The starting design is an antibody Fv that sits across the YcgL domain-containing protein Sde_1339 from Gammaproteobacteria. Its heavy-chain loops meet a charged helix and a proline-rich tail, while its light-chain loops cover another helix and a pair of lysines.

Target: MIVDIYRSAKKEGMYLYVPRNKALDELPEPLMKQFGRADHSMVLVLTPEKKLARASVEKVIESIENQGFYLQMPPPPESYMNEIPNDKMPR

Starting design: VH: EVKLLESGPGLVAPSESLSITCTISGFSLTDYGVSWIRQPPGKGLEWLGVIYEDGIKLFNSLFKSRLSITRDNSKSQVFLEMDSLQTDDTAMYYCAKIGSENTPDYWGQGTSVTVSS VL: EIVMTQSPKFMSTSIGDRVNITCKATQNVDTSLTWYQQKPGQSPQALIFLAEIRFTGVPARFTGSGSGTDFTLTINNVKSEDLADYFCLQVDDYPFTFGSGTKLEIK

The two are predicted to dock like this:
């Protein structure tokens, strides 16, 4: 499967994976409203062996097959990603 | 077919700890995260926290000091631990698969937890 | 945290009617809003994500609209099986928060 990967100009860390043959104007309006201006980042060949930094290839392929795209959400903000003391004893 | 099933103790005495197991099938924990949500009787839903497929954990700040979420990917299980239970922790507890856009898409049937002496 | 307020709290309607349920956020959540249906004695079922996109298998008579802070779930041609509680959920900012809920009764 060949995909185009776009970076959101609006939301740092948000990426959109679209099948190579699908134009952005074929995507749902509420998706593009969330994503904003899409800056093309790269073309990628997805194979089951491919390792992605922040997603499983299986999840990406399933989303594209079911919805026609995969929206990679930004990582949680550092201010919310916790310094929670894990005070619970191992079980 | 995506399925989640919660298993918990049913009844817990005040000040004790809660342990709930979510057993999943139809997807892998390395592909999708799991969230914990509860519903007190006759009330709305409360998001408790999540463990994402990459192992990142997040907790609702209202419960943060009392919660632990862990998983065993080889057994297809996610675990919720909650300390220092009080009667207002009485609720139906759910686990849910995290789908597209971080949205819970498939929910378990829930397990009822009553906190009473 | 983002507070999600739903209205109405209760609605009684007839089969065949059109129903609007609203959800209001205390701050902009763009289109990061999910709608759920919870039938009596059941767990929630996902209806709509990204404010307007139906999950697979959800009937077309359920539609979502809105962005930012104001969102609407519309149920067209209400059927007896639509008797349920309805909840919104924002997934824009942590902690994720559910709306207060709307109970729909069928006459």
């Amino acid at each position: 499967m060949i995909v185009d990967i776009y970076r959101s100009a609006k939301k740092e860390g948000m990426y959109l994976y679209v099948p190579r043959n699908k134009a952005l104007d074929e995507l749902p309006e509420p998706l593009m409203k969330q994503f904003g201006r899409a800056d093309h980042s790269m073309v990628l060949v997805l194979t089951p062996e491919k390792k992605l930094a922040r997603a499983s290839v299986e999840k990406v392929i399933e989303s594209i097959e079911n919805q026609g795209f995969y929206l990679q959400m930004p990582p949680p903000p550092e201010s919310y990603m916790n310094e929670i003391p894990n005070d619970k004893m191992p079980r | 077919e995506v399925k989640l099933l919660e298993s918990g103790p049913g009844l817990v005495a005040p000040s004790e700890s809660l342990s709930i197991t979510c057993t999943i099938s139809g997807f892998s924990l390395t592909d999708y995260g799991v969230s914990w949500i509860r519903q007190p009787p006759g009330k709305g839903l409360e998001w408790l926290g999540v463990i994402y497929e990459d192992g990142i954990k997040l907790f609702n700040s209202l419960f943060k000091s009392r919660l632990s979420i862990t998983r065993d990917n080889s057994k297809s299980q996610v675990f919720l631990e909650m300390d220092s239970l009080q009667t207002d922790d009485t609720a139906m507890y759910y686990c849910a698969k995290i789908g597209s856009e971080n949205t819970p898409d498939y929910w378990g049937q829930g397990t009822s937890v009553t906190v009473s002496s | 945290e983002i507070v999600m307020t739903q209205s109405p709290k209760f609605m009684s309607t007839s089969i065949g009617d059109r129903v609007n349920i609203t959800c209001k956020a205390t701050q902009n959540v763009d289109t990061s809003l999910t709608w759920y249906q919870q039938k009596p004695g059941q767990s929630p079922q996902a209806l709509i994500f990204l404010a307007e996109i139906r999950f697979t298998g959800v009937p077309a008579r359920f539609t979502g609209s809105g962005s930012g802070t104001d969102f609407t779930l519309t149920i067209n041609n209400v059927k007896s099986e639509d008797l349920a509680d309805y909840f919104c959920l924002q997934v824009d900012d942590y902690p994720f928060t559910f709306g207060s809920g709307t109970k729909l009764e069928i006459k």

Every structure and binding effect here is computed rather than measured. Numbering runs sequentially along each chain, and each trial modifies the parent, the best design so far.

Would heavy-chain N102I with light-chain F49Y be a gain or a loss for binding? The original residues rest against target M73 and Q67, respectively.

Prediction: A loss. Isoleucine still touches M73 and tyrosine adds a hydrogen bond to Q67, so the contacts don't explain the decline.

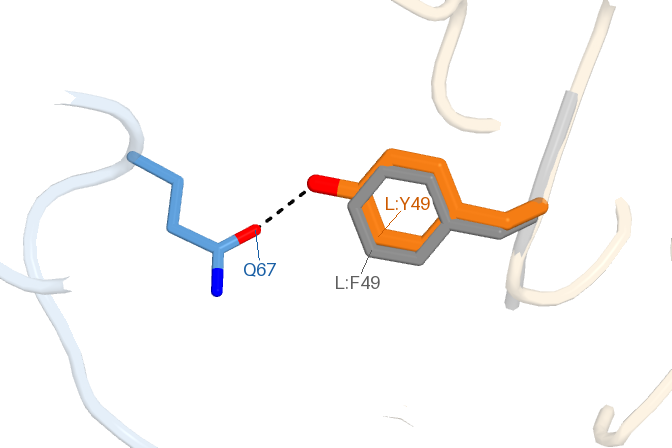
Light-chain F49Y beside target Q67, with the old side chain gray, the new one orange and the target blue. In every panel, a dashed line is a polar contact in that particular model; the text counts only contacts that most of the models share.

Do light-chain F49L and P95I, at positions touching target Q67 and Y80, make the association less stable?

Prediction: Yes, less stable. Leucine loses Q67, isoleucine keeps Y80, and the binder shifts, breaking heavy-chain F59's backbone hydrogen bond to Y80. Fresh contacts elsewhere apparently cannot compensate.

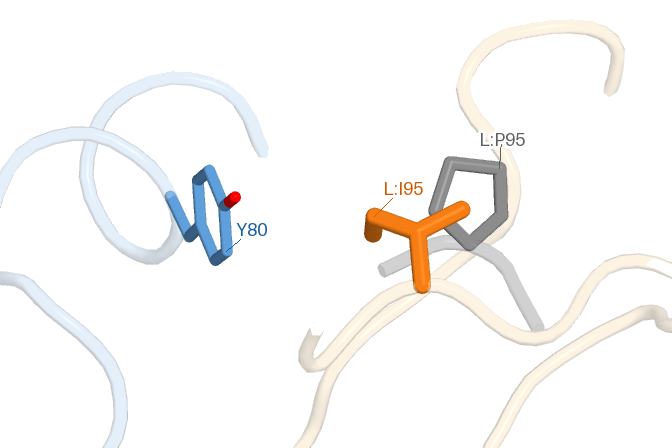
Light-chain P95I beside target Y80.

Hypothetically, would heavy-chain Y32M and F59S with light-chain Y94R make binding worse or better? The old residues contact target K59 and E62, Y80 and I84, and P76 and Y80, respectively.

Prediction: Far worse. No reliable binding arrangement emerges. Removing aromatic rings from several patches probably costs too much packing.

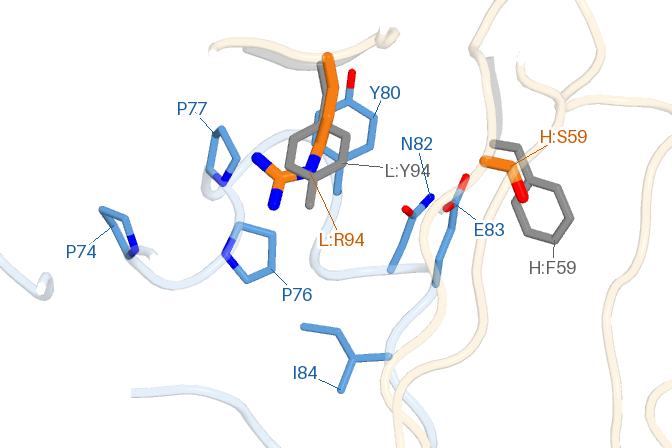
Light-chain Y94R and heavy-chain F59S near target P76, Y80 and I84.

Are heavy-chain L58F and F59P with light-chain Y94L bad news for binding? Together, the original residues hold target P76, Y80, M81 and I84.

Prediction: Yes, binding suffers badly. The binder's placement becomes uncertain. Proline restricts the backbone and lacks an amide hydrogen, so it may disturb this grip, though the other replacements could share the blame.

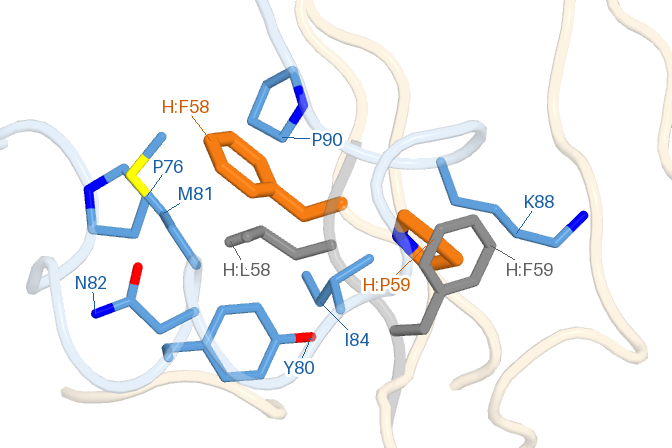
Heavy-chain L58F and F59P near target P76, Y80, M81 and I84.

Which way do heavy-chain D31K and light-chain F49L shift affinity? The aspartate hydrogen-bonds to target S56 near the like-charged E58, and the phenylalanine touches target Q67.

Prediction: Sharply downward. The complex has no dependable geometry. Lysine might have attracted E58, but losing the existing contacts may matter more.

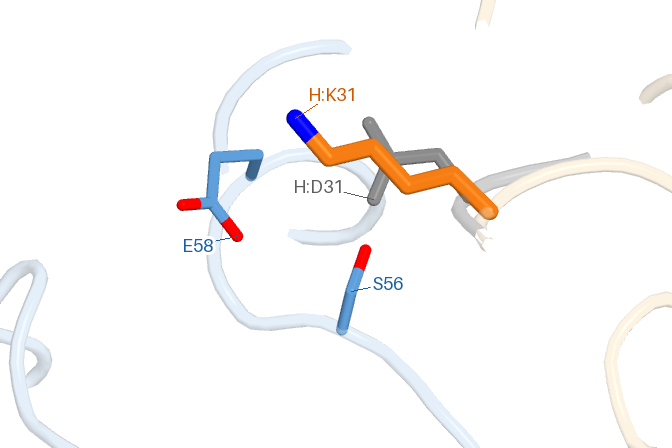
Heavy-chain D31K near target S56 and E58.

If built, would a variant with heavy-chain Y32F and E53Y beat the parent? The tyrosine lies against target K59 and hydrogen-bonds to E62, while the glutamate forms a salt bridge with K59.

Prediction: Probably not; it would fall far short. No convincing fit appears, plausibly because both polar links to this helix disappear together.

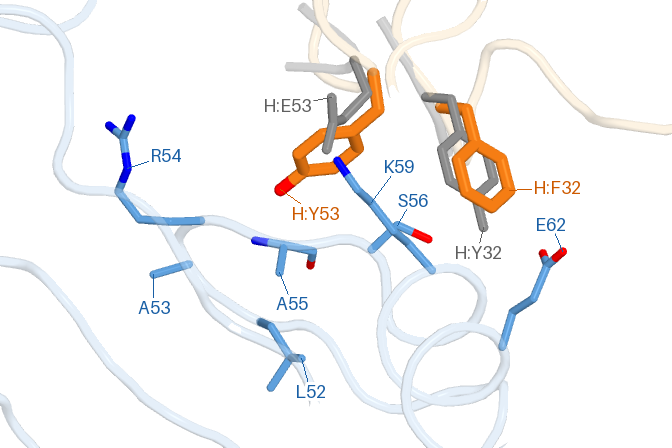
Heavy-chain E53Y and Y32F near target K59 and E62.

Would heavy-chain E53Q with light-chain L50M be a gain or a loss? The glutamate pairs with target K59, and the leucine touches target L31.

Prediction: Neither, so the parent stays. Glutamine only grazes target R54 and K59, while methionine reaches both L31 and F69. That packing and new hydrogen bonds elsewhere may offset the missing salt bridge.

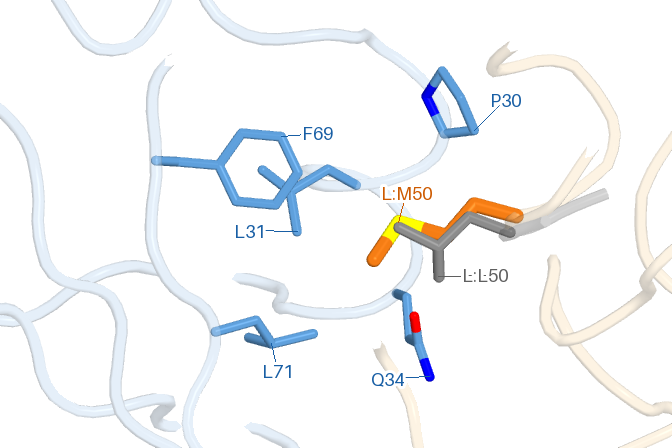
Light-chain L50M near target L31 and F69.

Do light-chain F49W and Y94G destabilize the association? The phenylalanine meets target Q67, and the tyrosine covers target P76 and Y80.

Prediction: Yes, stability drops. Tryptophan touches Q67 and target F69, but glycine makes no lasting contact and light-chain P95 loses Y80. The loss along the tail probably outweighs the added packing.

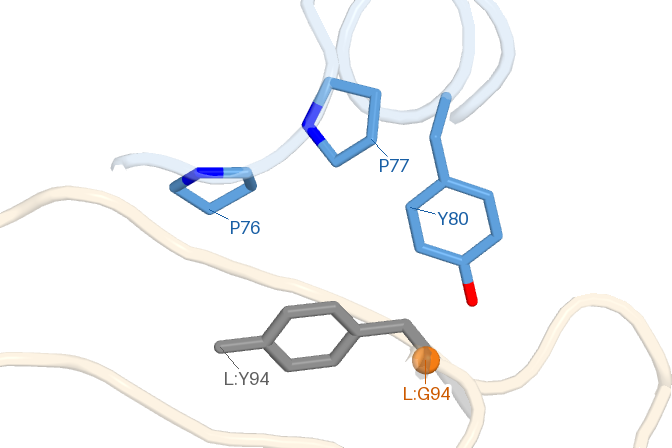
Light-chain Y94G near target P76, P77 and Y80.

Would heavy-chain D54Y with light-chain S32A make this binder worse or better? The aspartate has no consistent partner, while the serine hydrogen-bonds to target Q34.

Prediction: Better, and both replacements carry forward. Tyrosine lies against target R54, and alanine bonds to Q34 through its backbone. Light-chain L50 and D92 also gain Q34 contacts, and heavy-chain E101 bonds to target Q67. Aromatic rings suit arginine's flat, charged end, though either replacement could drive the gain.

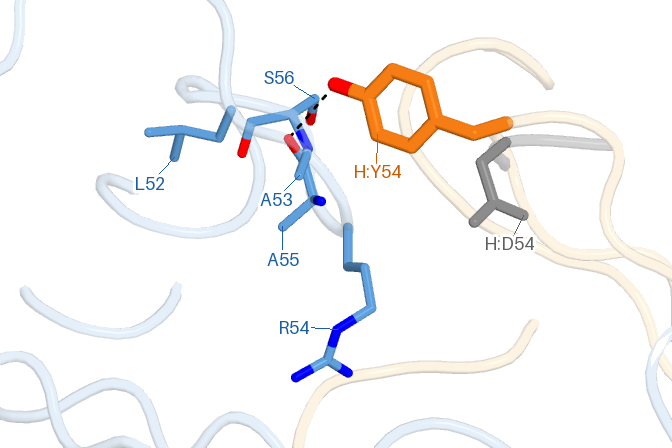
Heavy-chain D54Y beside the target loop around R54.

Are heavy-chain E53N and S100Q bad news? The glutamate pairs with target K59, while the serine bonds to target Q67 and touches Y70.

Prediction: Yes, binding suffers. Glutamine bonds to the backbone of target F69 and L71, but asparagine merely brushes the target's R54 loop. Losing the salt bridge, along with hydrogen bonds to Q67 and Q34, likely costs more than is gained.

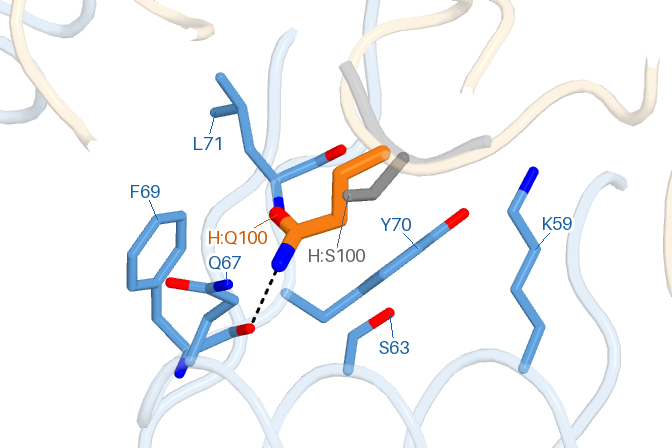
Heavy-chain S100Q among target S63, Q67, F69, Y70 and L71.

In which direction do heavy-chain N102T and light-chain L50Y move affinity? The asparagine touches target M73, and the leucine nestles among target L31, Q34 and F69.

Prediction: Steeply downward. The binder finds no trustworthy position. Tyrosine may be too bulky where flexible methionine fitted, although threonine's effect cannot be separated out.

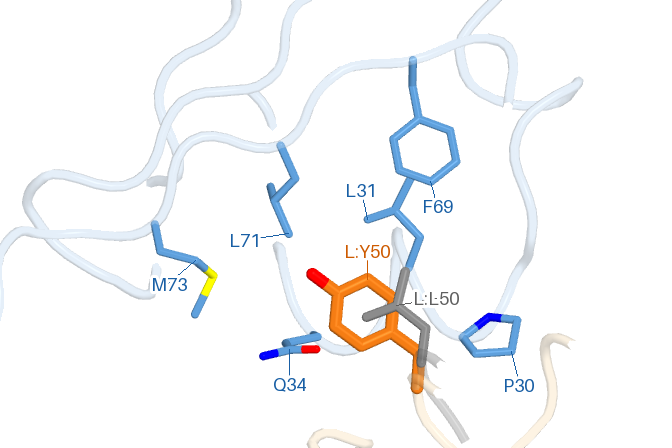
Light-chain L50Y near target L31, Q34 and F69.

Assuming it were built, would a variant with heavy-chain Y54I and G55K outbind the parent? The tyrosine rests on target R54, and the glycine has no regular contact.

Prediction: Probably not; it would fall short. Isoleucine touches target R54 and A55, while lysine finds no partner. A branched side chain may suit R54 less well, or the loop may need glycine's flexibility.

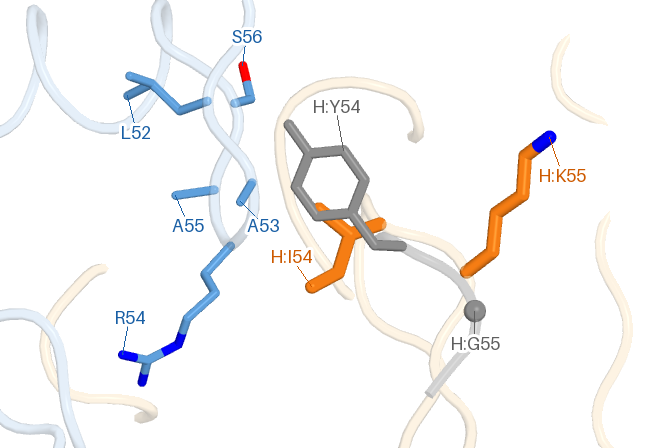
Heavy-chain Y54I and G55K near target R54 and A55.

Would heavy-chain F59L with light-chain D30W be a gain or a loss? The phenylalanine now only skims target Y80, while the aspartate forms salt bridges with target K10 and K11 and touches Q34.

Prediction: A gain, and both replacements join the parent. Tryptophan lies against K10 and Q34, leucine makes no stable contact, and heavy-chain Y52 picks up target P76. Broad packing may be worth more here than salt bridges that compete with water.

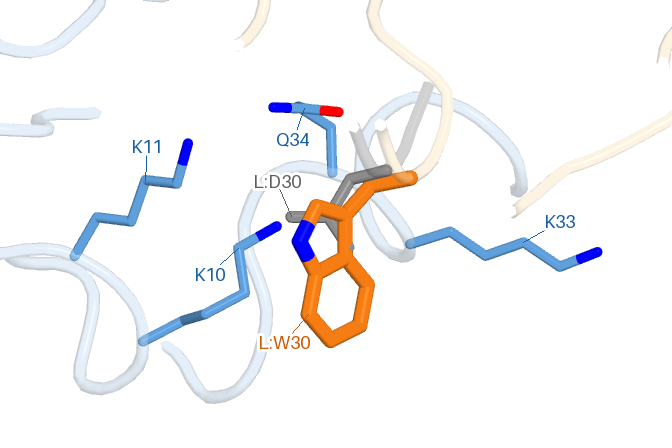
Light-chain D30W near target K10, K11 and Q34.

Do light-chain D92G and Y94L make the association less stable? The aspartate holds target K11 by a salt bridge and a backbone hydrogen bond, and also bonds to Q34. The tyrosine touches target P76.

Prediction: Yes, far less stable. No credible complex forms, perhaps because a polar anchor and a ring against proline vanish together.

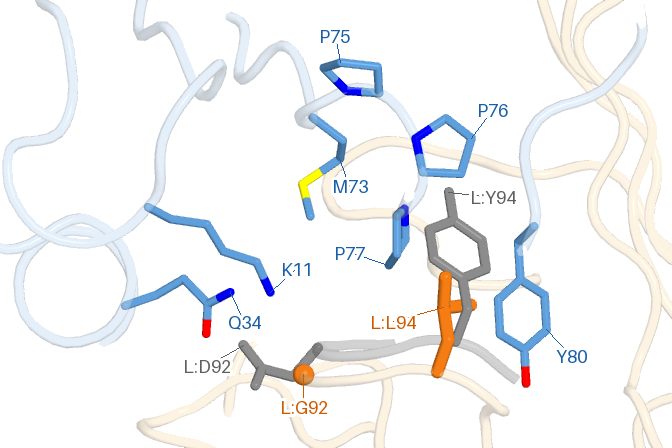
Light-chain Y94L and D92G near target K11, Q34 and P76.

Would heavy-chain I56G and K57F with light-chain V91I make binding worse or better? The old isoleucine touches target P76, while the lysine and valine scarcely reach target N82 and M73, respectively.

Prediction: Better, and all three are kept. Phenylalanine settles against target M81 and N82 and makes a backbone hydrogen bond to S79, while the other new residues make only glancing contact. Heavy-chain N102 gains a bond to target L71's backbone. Glycine may help the loop present the ring, but no trial isolates that effect.

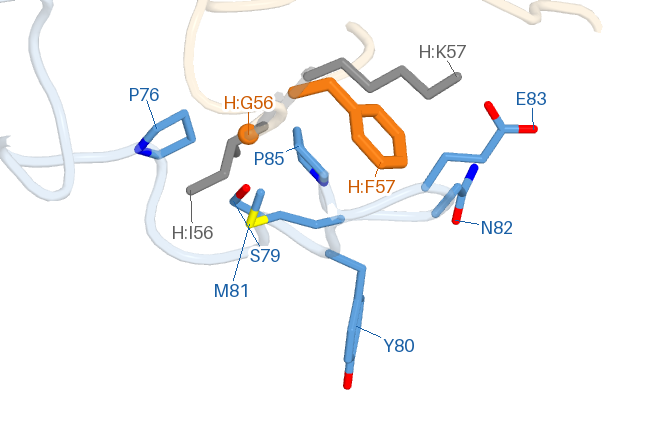
Heavy-chain K57F and I56G near target P76, S79, M81 and N82.

Are heavy-chain Y54K and F57W bad news for binding? The tyrosine meets target R54, and the phenylalanine engages target S79, M81 and N82.

Prediction: No, it's neutral news, and the parent stays. Lysine runs along target A53 to A55 and bonds to L52's backbone, while tryptophan switches to target Y80. The gains and losses seem to cancel.

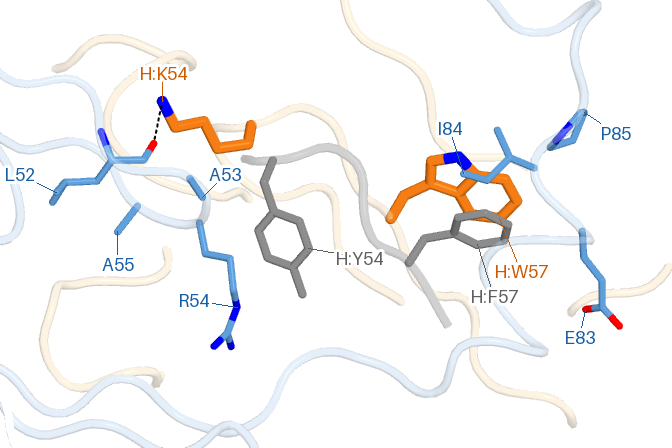
Heavy-chain Y54K and F57W with target L52 to A55 and E83 to P85.

The best design carries heavy-chain D54Y, I56G, K57F and F59L with light-chain D30W, S32A and V91I. It is predicted to bind far better than the start, with a confidently modelled interface.

Final design: VH: EVKLLESGPGLVAPSESLSITCTISGFSLTDYGVSWIRQPPGKGLEWLGVIYEYGGFLLNSLFKSRLSITRDNSKSQVFLEMDSLQTDDTAMYYCAKIGSENTPDYWGQGTSVTVSS VL: EIVMTQSPKFMSTSIGDRVNITCKATQNVWTALTWYQQKPGQSPQALIFLAEIRFTGVPARFTGSGSGTDFTLTINNVKSEDLADYFCLQIDDYPFTFGSGTKLEIK

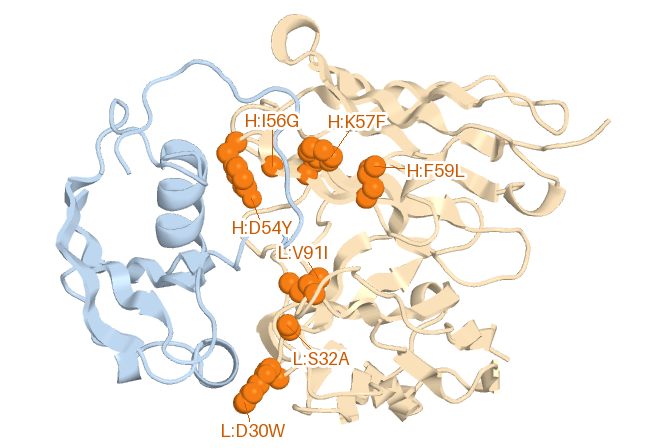
The final complex, with the target pale blue, the binder pale orange and changed side chains as orange spheres.

So what does this target want? The predictions favor polar partners for its charged helix and the adjoining loop: heavy-chain D31 for target S56, Y32 for E62, E53 for K59, and S100 and E101 for Q67. They also favor acidic light-chain D92 beside target K11 and Q34, a medium-sized hydrophobic side chain at light-chain 50 against target L31, and phenylalanine at light-chain 49.

Around those anchors, they favor aromatic packing: light-chain W30 on target K10 and Q34, light-chain Y94 on target P76, heavy-chain F57 on target M81 and N82, and heavy-chain Y54 on target R54, where lysine may also serve.

They argue against removing light-chain Y94, crowding light-chain 50, reversing the charge of heavy-chain D31, or stripping polar anchors without compensation. Because the replacements always come in groups, each single-position preference remains an inference.